# Side-chain choices in a minibinder against a Klebsiella PRTase-CE protein

The target is the PRTase-CE domain-containing protein from Klebsiella pneumoniae.

Target sequence: MHDTSFLDVQLDGKSQSDMLEILNNSCLNTHNFPININNYTKNRFVYQDDVVFTGDRVCRDLEEWIIHSAPHQCSLLIASLYTHTSALYNIEKNLIQTINISGKSISLSLVCFGKIYENKFIMRNQSDVFWPKEENVNIPNNLDPIRFISTAPQGQAPGRTGFAASYVFENGNDRDRFEKILCEKGFYKISLCNNPAASMKPLGYKTYRGLGFGGTIFTYRNCPNNTPLVFWWGNPNMEDWNPLSKWYPLMMRKTY

Starting binder: MSESEVDLASFLKEYFQELIEKGYGVTPKEQFEWVDLIHRWQDEGDEDAKKRFFELNDEINSDS

Predicted structure:
């Protein structure tokens, strides 16, 4: 720990700064010393986050840091509570390229507590994202079904065909039941809107086709919009004319 | 314990485990419980589920 500095470098928001305060208090309480933050006399740097979904934010923050702030020789560790596997791949690929362009000698490592497998094509029946069986998807008559055609690769069924246990899903019957409920409630929310965005899907944003990303992981600090609408799409404090007033979410977002 | 005796990887593992135990994340199990409460409340008319839904919702939203 003595040669380690944590990074406070997120370009948008203050979530990393807030998490660093919690991490510092944990270190003080457990080990009786403070963490180092943005201390460039150290040789090992840690970018920490709670949940990494696409890796786009991590890439933006660290590409900027590598080019403009990083020492010419150091190590960089990206540490997260939960990370999607496509994000791990994209972060590593992009940051290795940025390191090479910078001409700096930076050793890159990524660790996470939980890996979330979102690739529906490769993982098929053991994906860690919501991907319901077609028989469990009932599109309301007032919605255009073409908006919800699966984004699965060509030659793949639009929905899951079976079940295999994964990090997120231990029981196939529970998964099938929850996916059905999430879709039903998500479609209800879309049906309340007069002109819903094409990207608004019952299982969250991030795709213009299919049922949405189907994100399964979020924190009390962040409920991403690529998770099922049921968790975050609603505001009981809105006026009755606003569709958001019709749903009491688990976690309200400031923007929809 | 001195700063040089604390291993970084072990510290981060302890820290993330502490976050999970303190409820700083909504786990897949908690997500499924909440969805089940919605279904039992709204579709099956279970008033105990309604009460538990609002208790969980208040806990999650009171500090965020």
């Amino acid at each position: 720990m003595h040669d380690t500095s944590f990074l406070d470098v997120q370009l948008d928001g203050k979530s990393q700064s807030d998490m660093l305060e919690i991490l510092n208090n944990s270190c003080l309480n457990t080990h009786n010393f403070p963490i180092n933050i943005n201390n460039y006399t150290k040789n090992r740097f840690v970018y920490q986050d709670d949940v990494v979904f696409t890796g786009d934010r991590v890439c933006r923050d660290l590409e900027e840091w590598i080019i403009h702030s990083a020492p010419h020789q150091c190590s960089l560790l990206i540490a997260s509570l939960y990370t999607h596997t496509s994000a791990l791949y994209n972060i590593e690929k992009n940051l290795i390229q940025t390191i090479n362009i910078s001409g700096k000698s930076i050793s890159l490592s990524l660790v996470c507590f939980g890996k979330i497998y979102e690739n529906k094509f490769i993982m098929r029946n053991q994906s860690d994202v919501f991907w319901p069986k077609e028989e469990n998807v009932n599109i309301p008559n007032n919605l255009d079904p073409i908006r919800f055609i699966s984004t699965a690769p060509q030659g793949q069924a639009p929905g899951r065909t079976g079940f295999a246990a994964s990090y997120v899903f231990e029981n196939g019957n529970d998964r099938d039941r929850f996916e059905k409920i999430l879709c039903e409630k998500g479609f209800y929310k879309i049906s309340l809107c007069n002109n819903p965005a094409a990207s608004m899907k019952p299982l969250g944003y991030k795709t213009y086709r299919g049922l949405g990303f189907g994100g399964t992981i979020f924190t009390y600090r962040n409920c991403p919009n690529n998770t099922p609408l049921v968790f975050w799409w609603g505001n009981p404090n809105m006026e009755d004319w606003n569709p958001l007033s019709k749903w009491y979410p688990l976690m309200m977002r400031k923007t929809y | 314990m001195s700063e040089s005796e604390v291993d970084l990887a072990s510290f981060l593992k302890e820290y993330f485990q502490e976050l999970i135990e303190k409820g700083y994340g909504v786990t897949p199990k908690e997500q499924f419980e909440w969805v089940d409460l919605i279904h039992r409340w709204q579709d099956e008319g279970d008033e105990d589920a309604k009460k538990r839904f609002f208790e969980l919702n208040d806990e999650i939203n009171s500090d965020s």

All structures and outcomes here are computer predictions rather than measurements, with binding judged by how a model rates the interface.

## Contacts along helices 1 and 2

F11W enlarges a helix 1 phenylalanine that sits among target M1, F6, L23, C27 and H31. When it is introduced into the starting design, predicted binding is weakened. The variant cannot be placed on the target with confidence, so its contacts are unknown. The indole may simply be too large for this pocket, and F11 stays.

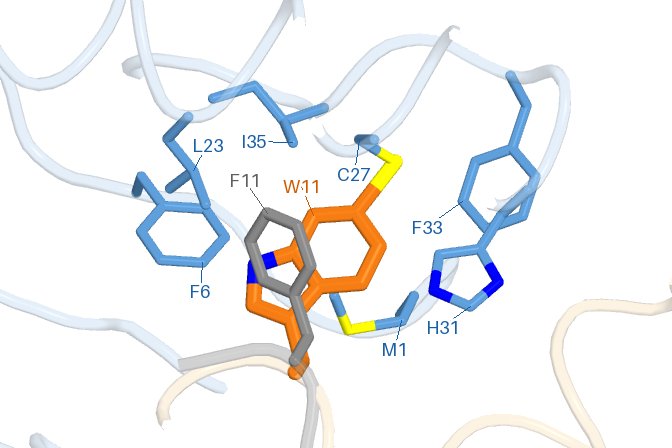
F11W near target F6, L23, C27 and H31, with the old side chain gray, the new one orange and target residues blue. Only one of the repeated predictions is pictured each time, with dashes for its possible hydrogen bonds; the text follows the consensus of the predictions, so the two can differ.

F16Q puts a polar amide in place of a ring lying against target A79, S80, L81 and F113. Relative to the current lead, it gives an equivalent binder in the model. Q16 holds on to target L81 only, but binder L19 now meets target M19, I22 and L81, which may compensate. The edit is not kept.

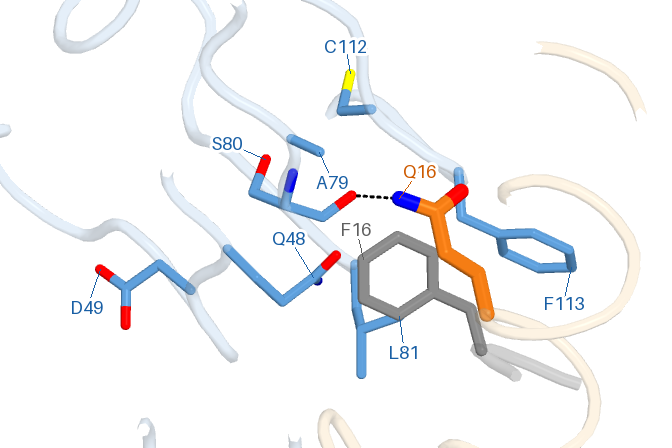
F16Q beside target A79, S80, L81 and F113.

On helix 2, H39Y changes a histidine resting on target I181. The variant's predicted affinity seems the same as that of the current lead. Tyrosine leans on the same isoleucine, suggesting that either ring covers it adequately, and H39 stays.

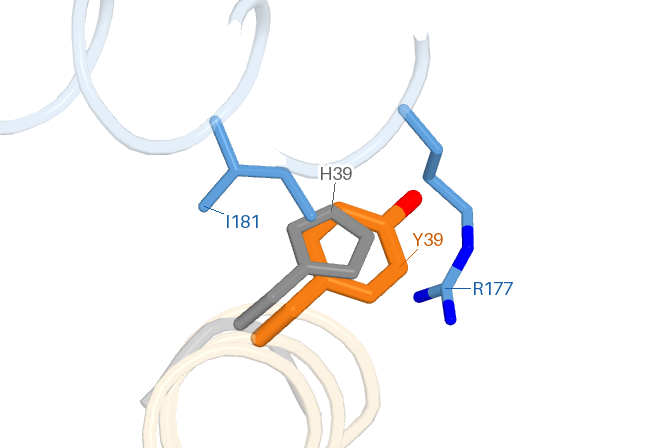
H39Y with target R177 and I181.

F16Y adds a hydroxyl to the ring that touches target A79, S80, L81 and F113. With it in place, the binder is expected to bind as before. Y16 preserves the packing and hydrogen-bonds to the target A79 backbone, while binder Q42 loses its bond to target K185. These may cancel out, and F16 remains.

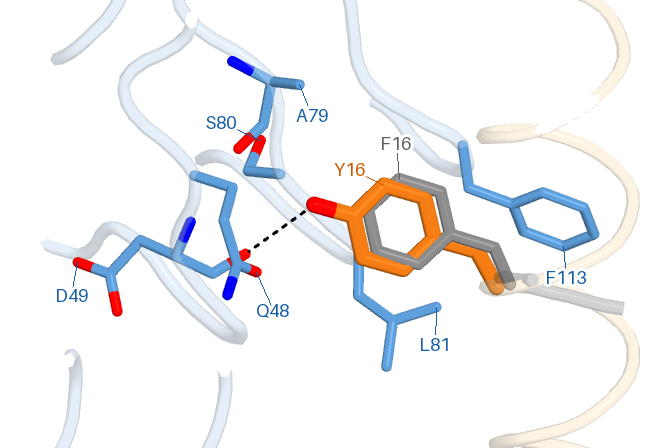
F16Y among target A79, S80, L81 and F113.

E18L removes a helix 1 carboxylate that hydrogen-bonds to target S26. The bottom line is that predicted binding is unaffected. Leucine settles against target I22 instead, apparently an even trade of polar for hydrophobic contact. The starting design is still the current lead.

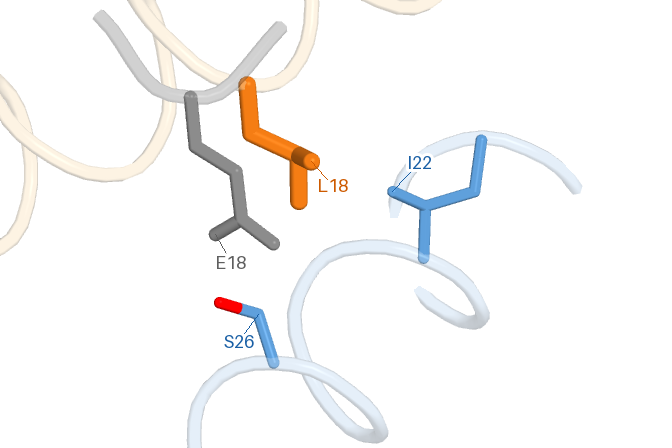
E18L next to target I22 and S26.

## The connecting loop and its flanking helices

G25V adds a side chain in the loop between helices 1 and 2, where glycine only grazes target F218, T219 and Y220. Predicted affinity after this edit is improved. V25 reaches target Y82, and neighboring binder Y24 gains contact with target T219 and R221, although binder Y15 loses its hydrogen bond to the target M19 backbone. Valine probably buries more nonpolar surface, and being less flexible than glycine, it may also steady the loop. This variant becomes the current lead.

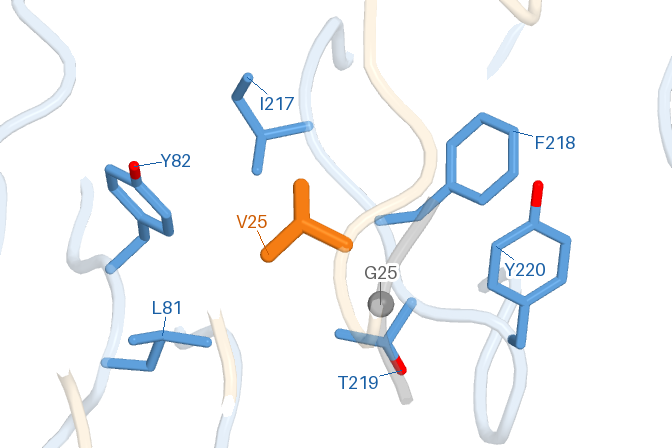
G25V with target Y82, F218, T219 and Y220.

I38M swaps a branched helix 2 residue touching target W247 for a longer, more flexible one. When it is introduced into the current lead, modelled binding improves. M38 keeps that contact and also lies against target K185, so the likely benefit is extra reach, perhaps to the hydrocarbon part of the lysine. I38M is carried forward with G25V.

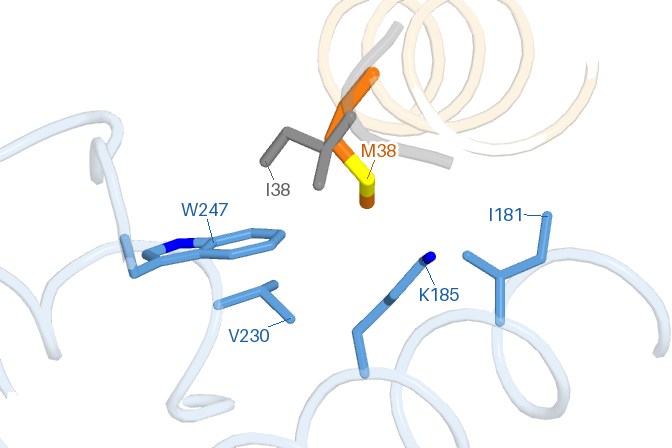
I38M near target I181, K185, V230 and W247.

Y15H shrinks a helix 1 ring that covers target I22, L23 and S26. Against the current lead, the result is computed to be an equivalent binder. H15 retains target L23 and hydrogen-bonds to target Q48, which plausibly offsets the lost packing. Y15 stays.

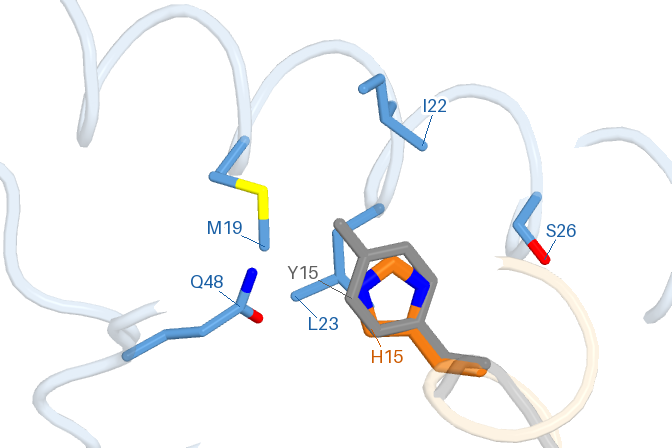
Y15H beside target I22, L23, S26 and Q48.

D43K reverses the charge of a helix 2 residue that forms a salt bridge with target K185. This variant's predicted affinity appears lower than the current lead's. K43 finds no lasting partner, and new hydrogen bonds elsewhere do not rescue it. The probable cause is that an attractive ion pair gives way to neighboring positive charges, so D43 is retained.

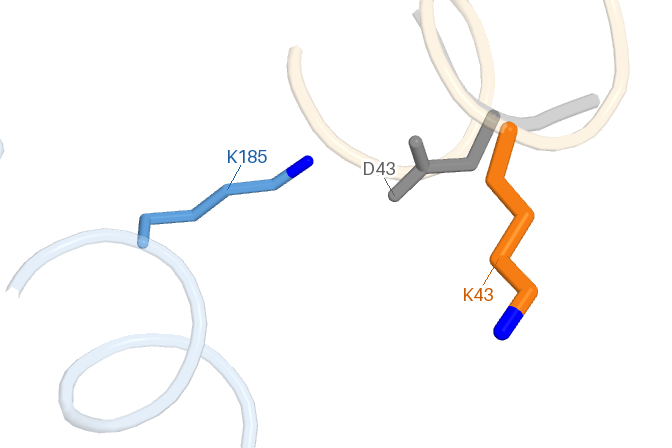
D43K with target K185.

## The N-terminal loop, helix 3 and the hydrophobic patches

S4R lengthens a residue in the N-terminal loop that just brushes target H2. Once the edit is made, the binder is predicted to hold the target as before. Arginine lies along that histidine and hydrogen-bonds to it, but contacts between chain ends may be too mobile to add much. The edit is set aside.

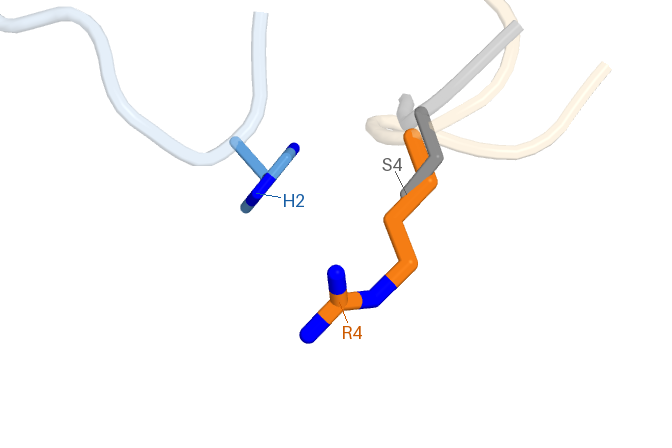
S4R next to target H2.

I20V trims a helix 1 side chain in contact with target L81, Y82 and F113. The net result is no real change in computed binding. V20 touches only target F113, which suggests that the longer reach of isoleucine is dispensable. The current lead keeps I20.

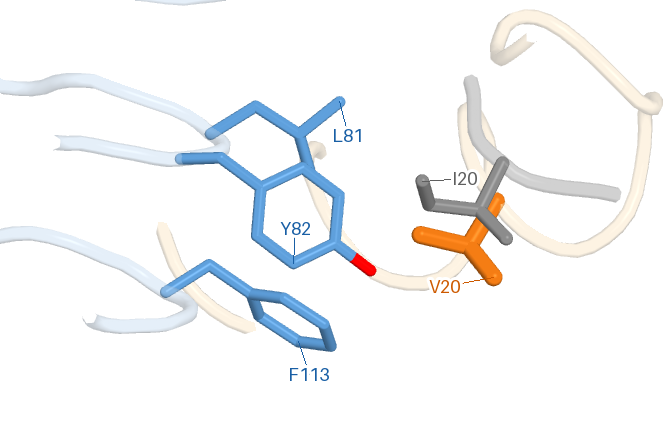
I20V near target L81, Y82 and F113.

N57L replaces a helix 3 amide that hydrogen-bonds to the backbone of target P249 and rests on target L250. Modelled affinity after the edit is reduced. Leucine keeps the packing but cannot make the bond, and binder N61 also loses its bond to the target L250 backbone. This stretch of backbone likely needs polar partners, which a hydrocarbon of similar size cannot supply. N57 stays.

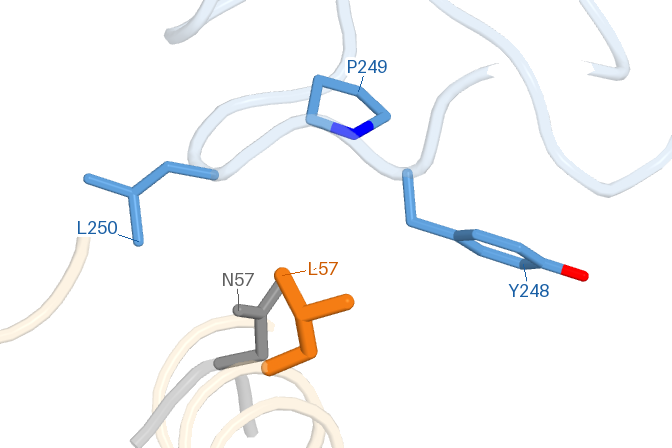
N57L alongside target Y248, P249 and L250.

L8I moves the branch point of a helix 1 residue surrounded by target M1, T4, R44, V46 and L77. When it goes into the current lead, predicted binding is essentially unchanged. Isoleucine gives up target R44 and L77 and picks up target F6, so the patch seems to accept either shape. L8 remains.

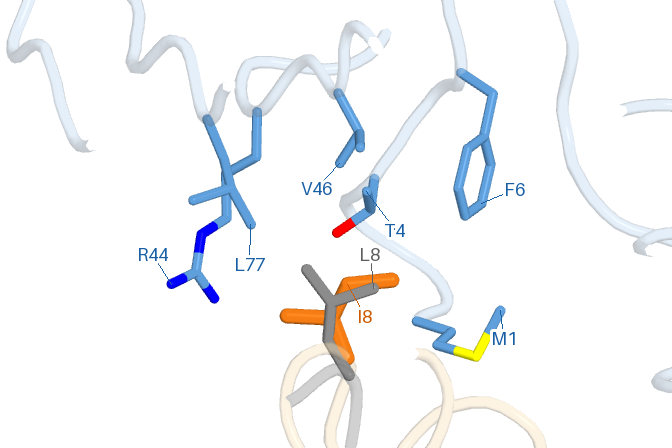
L8I among target M1, T4, F6, R44, V46 and L77.

V26M alters a connecting-loop residue that pairs backbone to backbone with target F218 and touches both it and target Y220. Relative to the current lead, the model finds an equivalent binder. M26 keeps all of this and extends to target L250. The backbone bond, available to either residue, may be what counts here, and V26 stays.

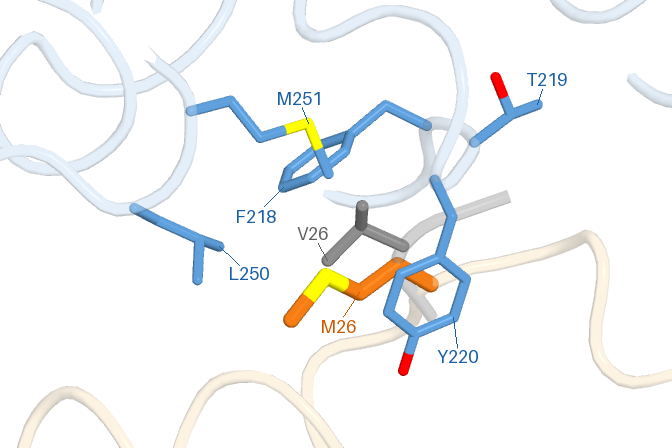
V26M with target F218, Y220 and L250.

## The chain ends and helix 1

V6F puts a ring in the N-terminal loop, where valine shares a backbone hydrogen bond with target M1 and nestles against target M1, H31 and F33. On balance, predicted binding is unaffected. The ring still meets target M1 and H31, but backbone bonds from binder positions 3 and 6 to the target's N-terminus disappear. That pairing may contribute little. The edit is not kept.

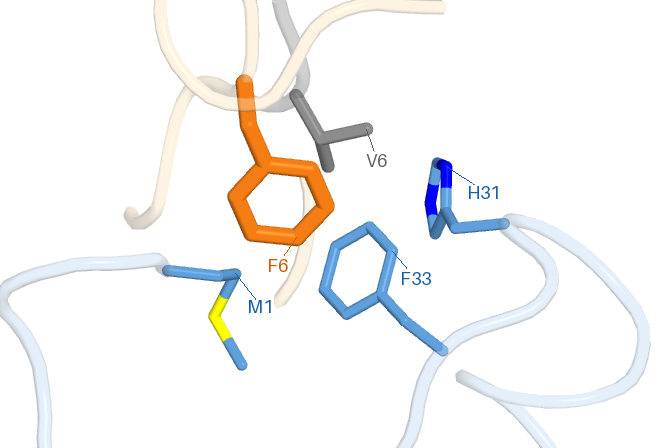
V6F beside target M1, H31 and F33.

D63R reverses a charge at the end of helix 3, where aspartate has no consistent contact with the target. With this edit in place, the binder is predicted to bind more tightly. R63 lies against target Y220, and binder F32 gains contact with target F169. Arginine's length and flat cationic head suit an aromatic partner, so a cation–π interaction is one possible explanation. D63R joins the current lead.

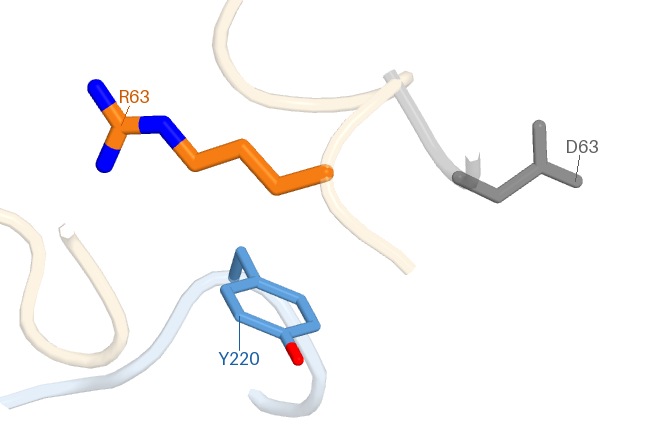
D63R with target Y220.

V6Y brings a more polar ring to the valine that contacts target M1, H31 and F33. The upshot is about the same computed binding. Y6 touches only target H31, and the backbone pairing with the target's N-terminus is again lost, supporting the idea that it matters little. V6 stays.

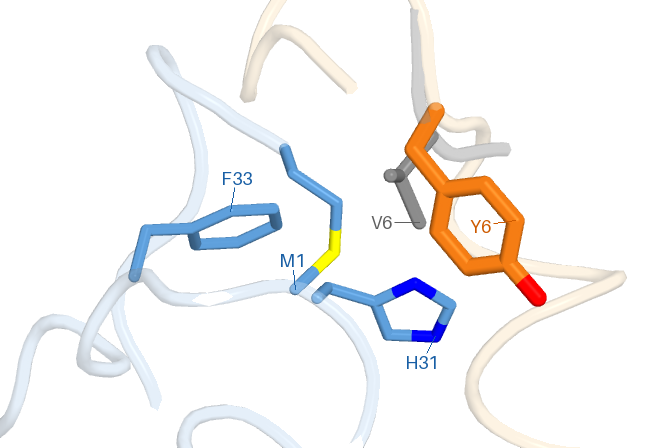
V6Y near target M1, H31 and F33.

L12M changes a helix 1 leucine that leans on target F6. Predicted affinity after the edit is unchanged. Methionine also reaches target Q48 and A79, while binder E3 loses its backbone bonds to target M1 and H2. The contacts do not clearly explain why the added packing brings no gain. L12 is retained.

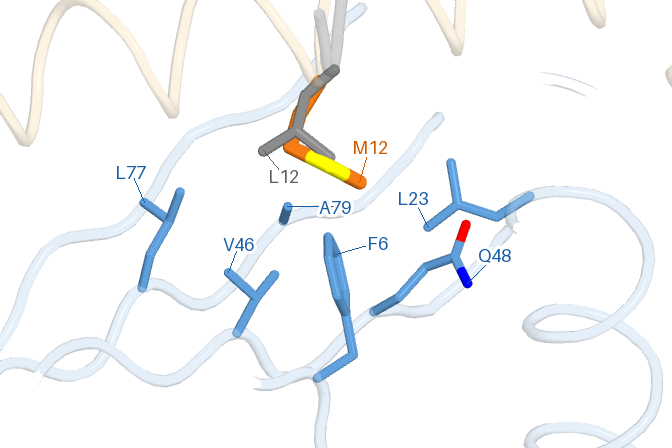
L12M among target F6, Q48 and A79.

## The whole interface

The best design overall is G25V+I38M+D63R, predicted to bind far better than the start and with a confidently modelled interface.

Final binder: MSESEVDLASFLKEYFQELIEKGYVVTPKEQFEWVDLMHRWQDEGDEDAKKRFFELNDEINSRS

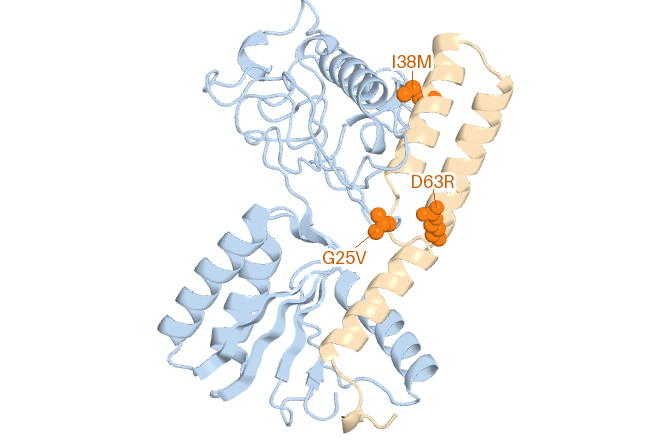
The final complex, with the target pale blue, the binder pale orange and the side chains of G25V+I38M+D63R as orange spheres.

The predictions favor a broad hydrophobic face. On helix 1, binder L8, F11 and F16 cover a target surface that includes F6, L23, V46 and L81. On helix 2, binder F32, W34 and V35 cover target F178, F231 and their neighbors, though their role is read from the structure alone. Around this face, the preferred side chains are a small branched hydrophobe at binder position 25 for target Y82, a long flexible one at 38 for target K185 and W247, and arginine at 63 for target Y220.

The predictions also favor keeping phenylalanine at binder position 11, an acid at 43 facing target K185, and an amide at 57 for the target P249 backbone. They argue against tryptophan, lysine and leucine at those respective positions. Binder positions 4, 6, 8, 12, 15, 16, 18, 20, 26 and 39 tolerate the edits tried without benefiting, so an extra contact alone is no assurance of better predicted binding.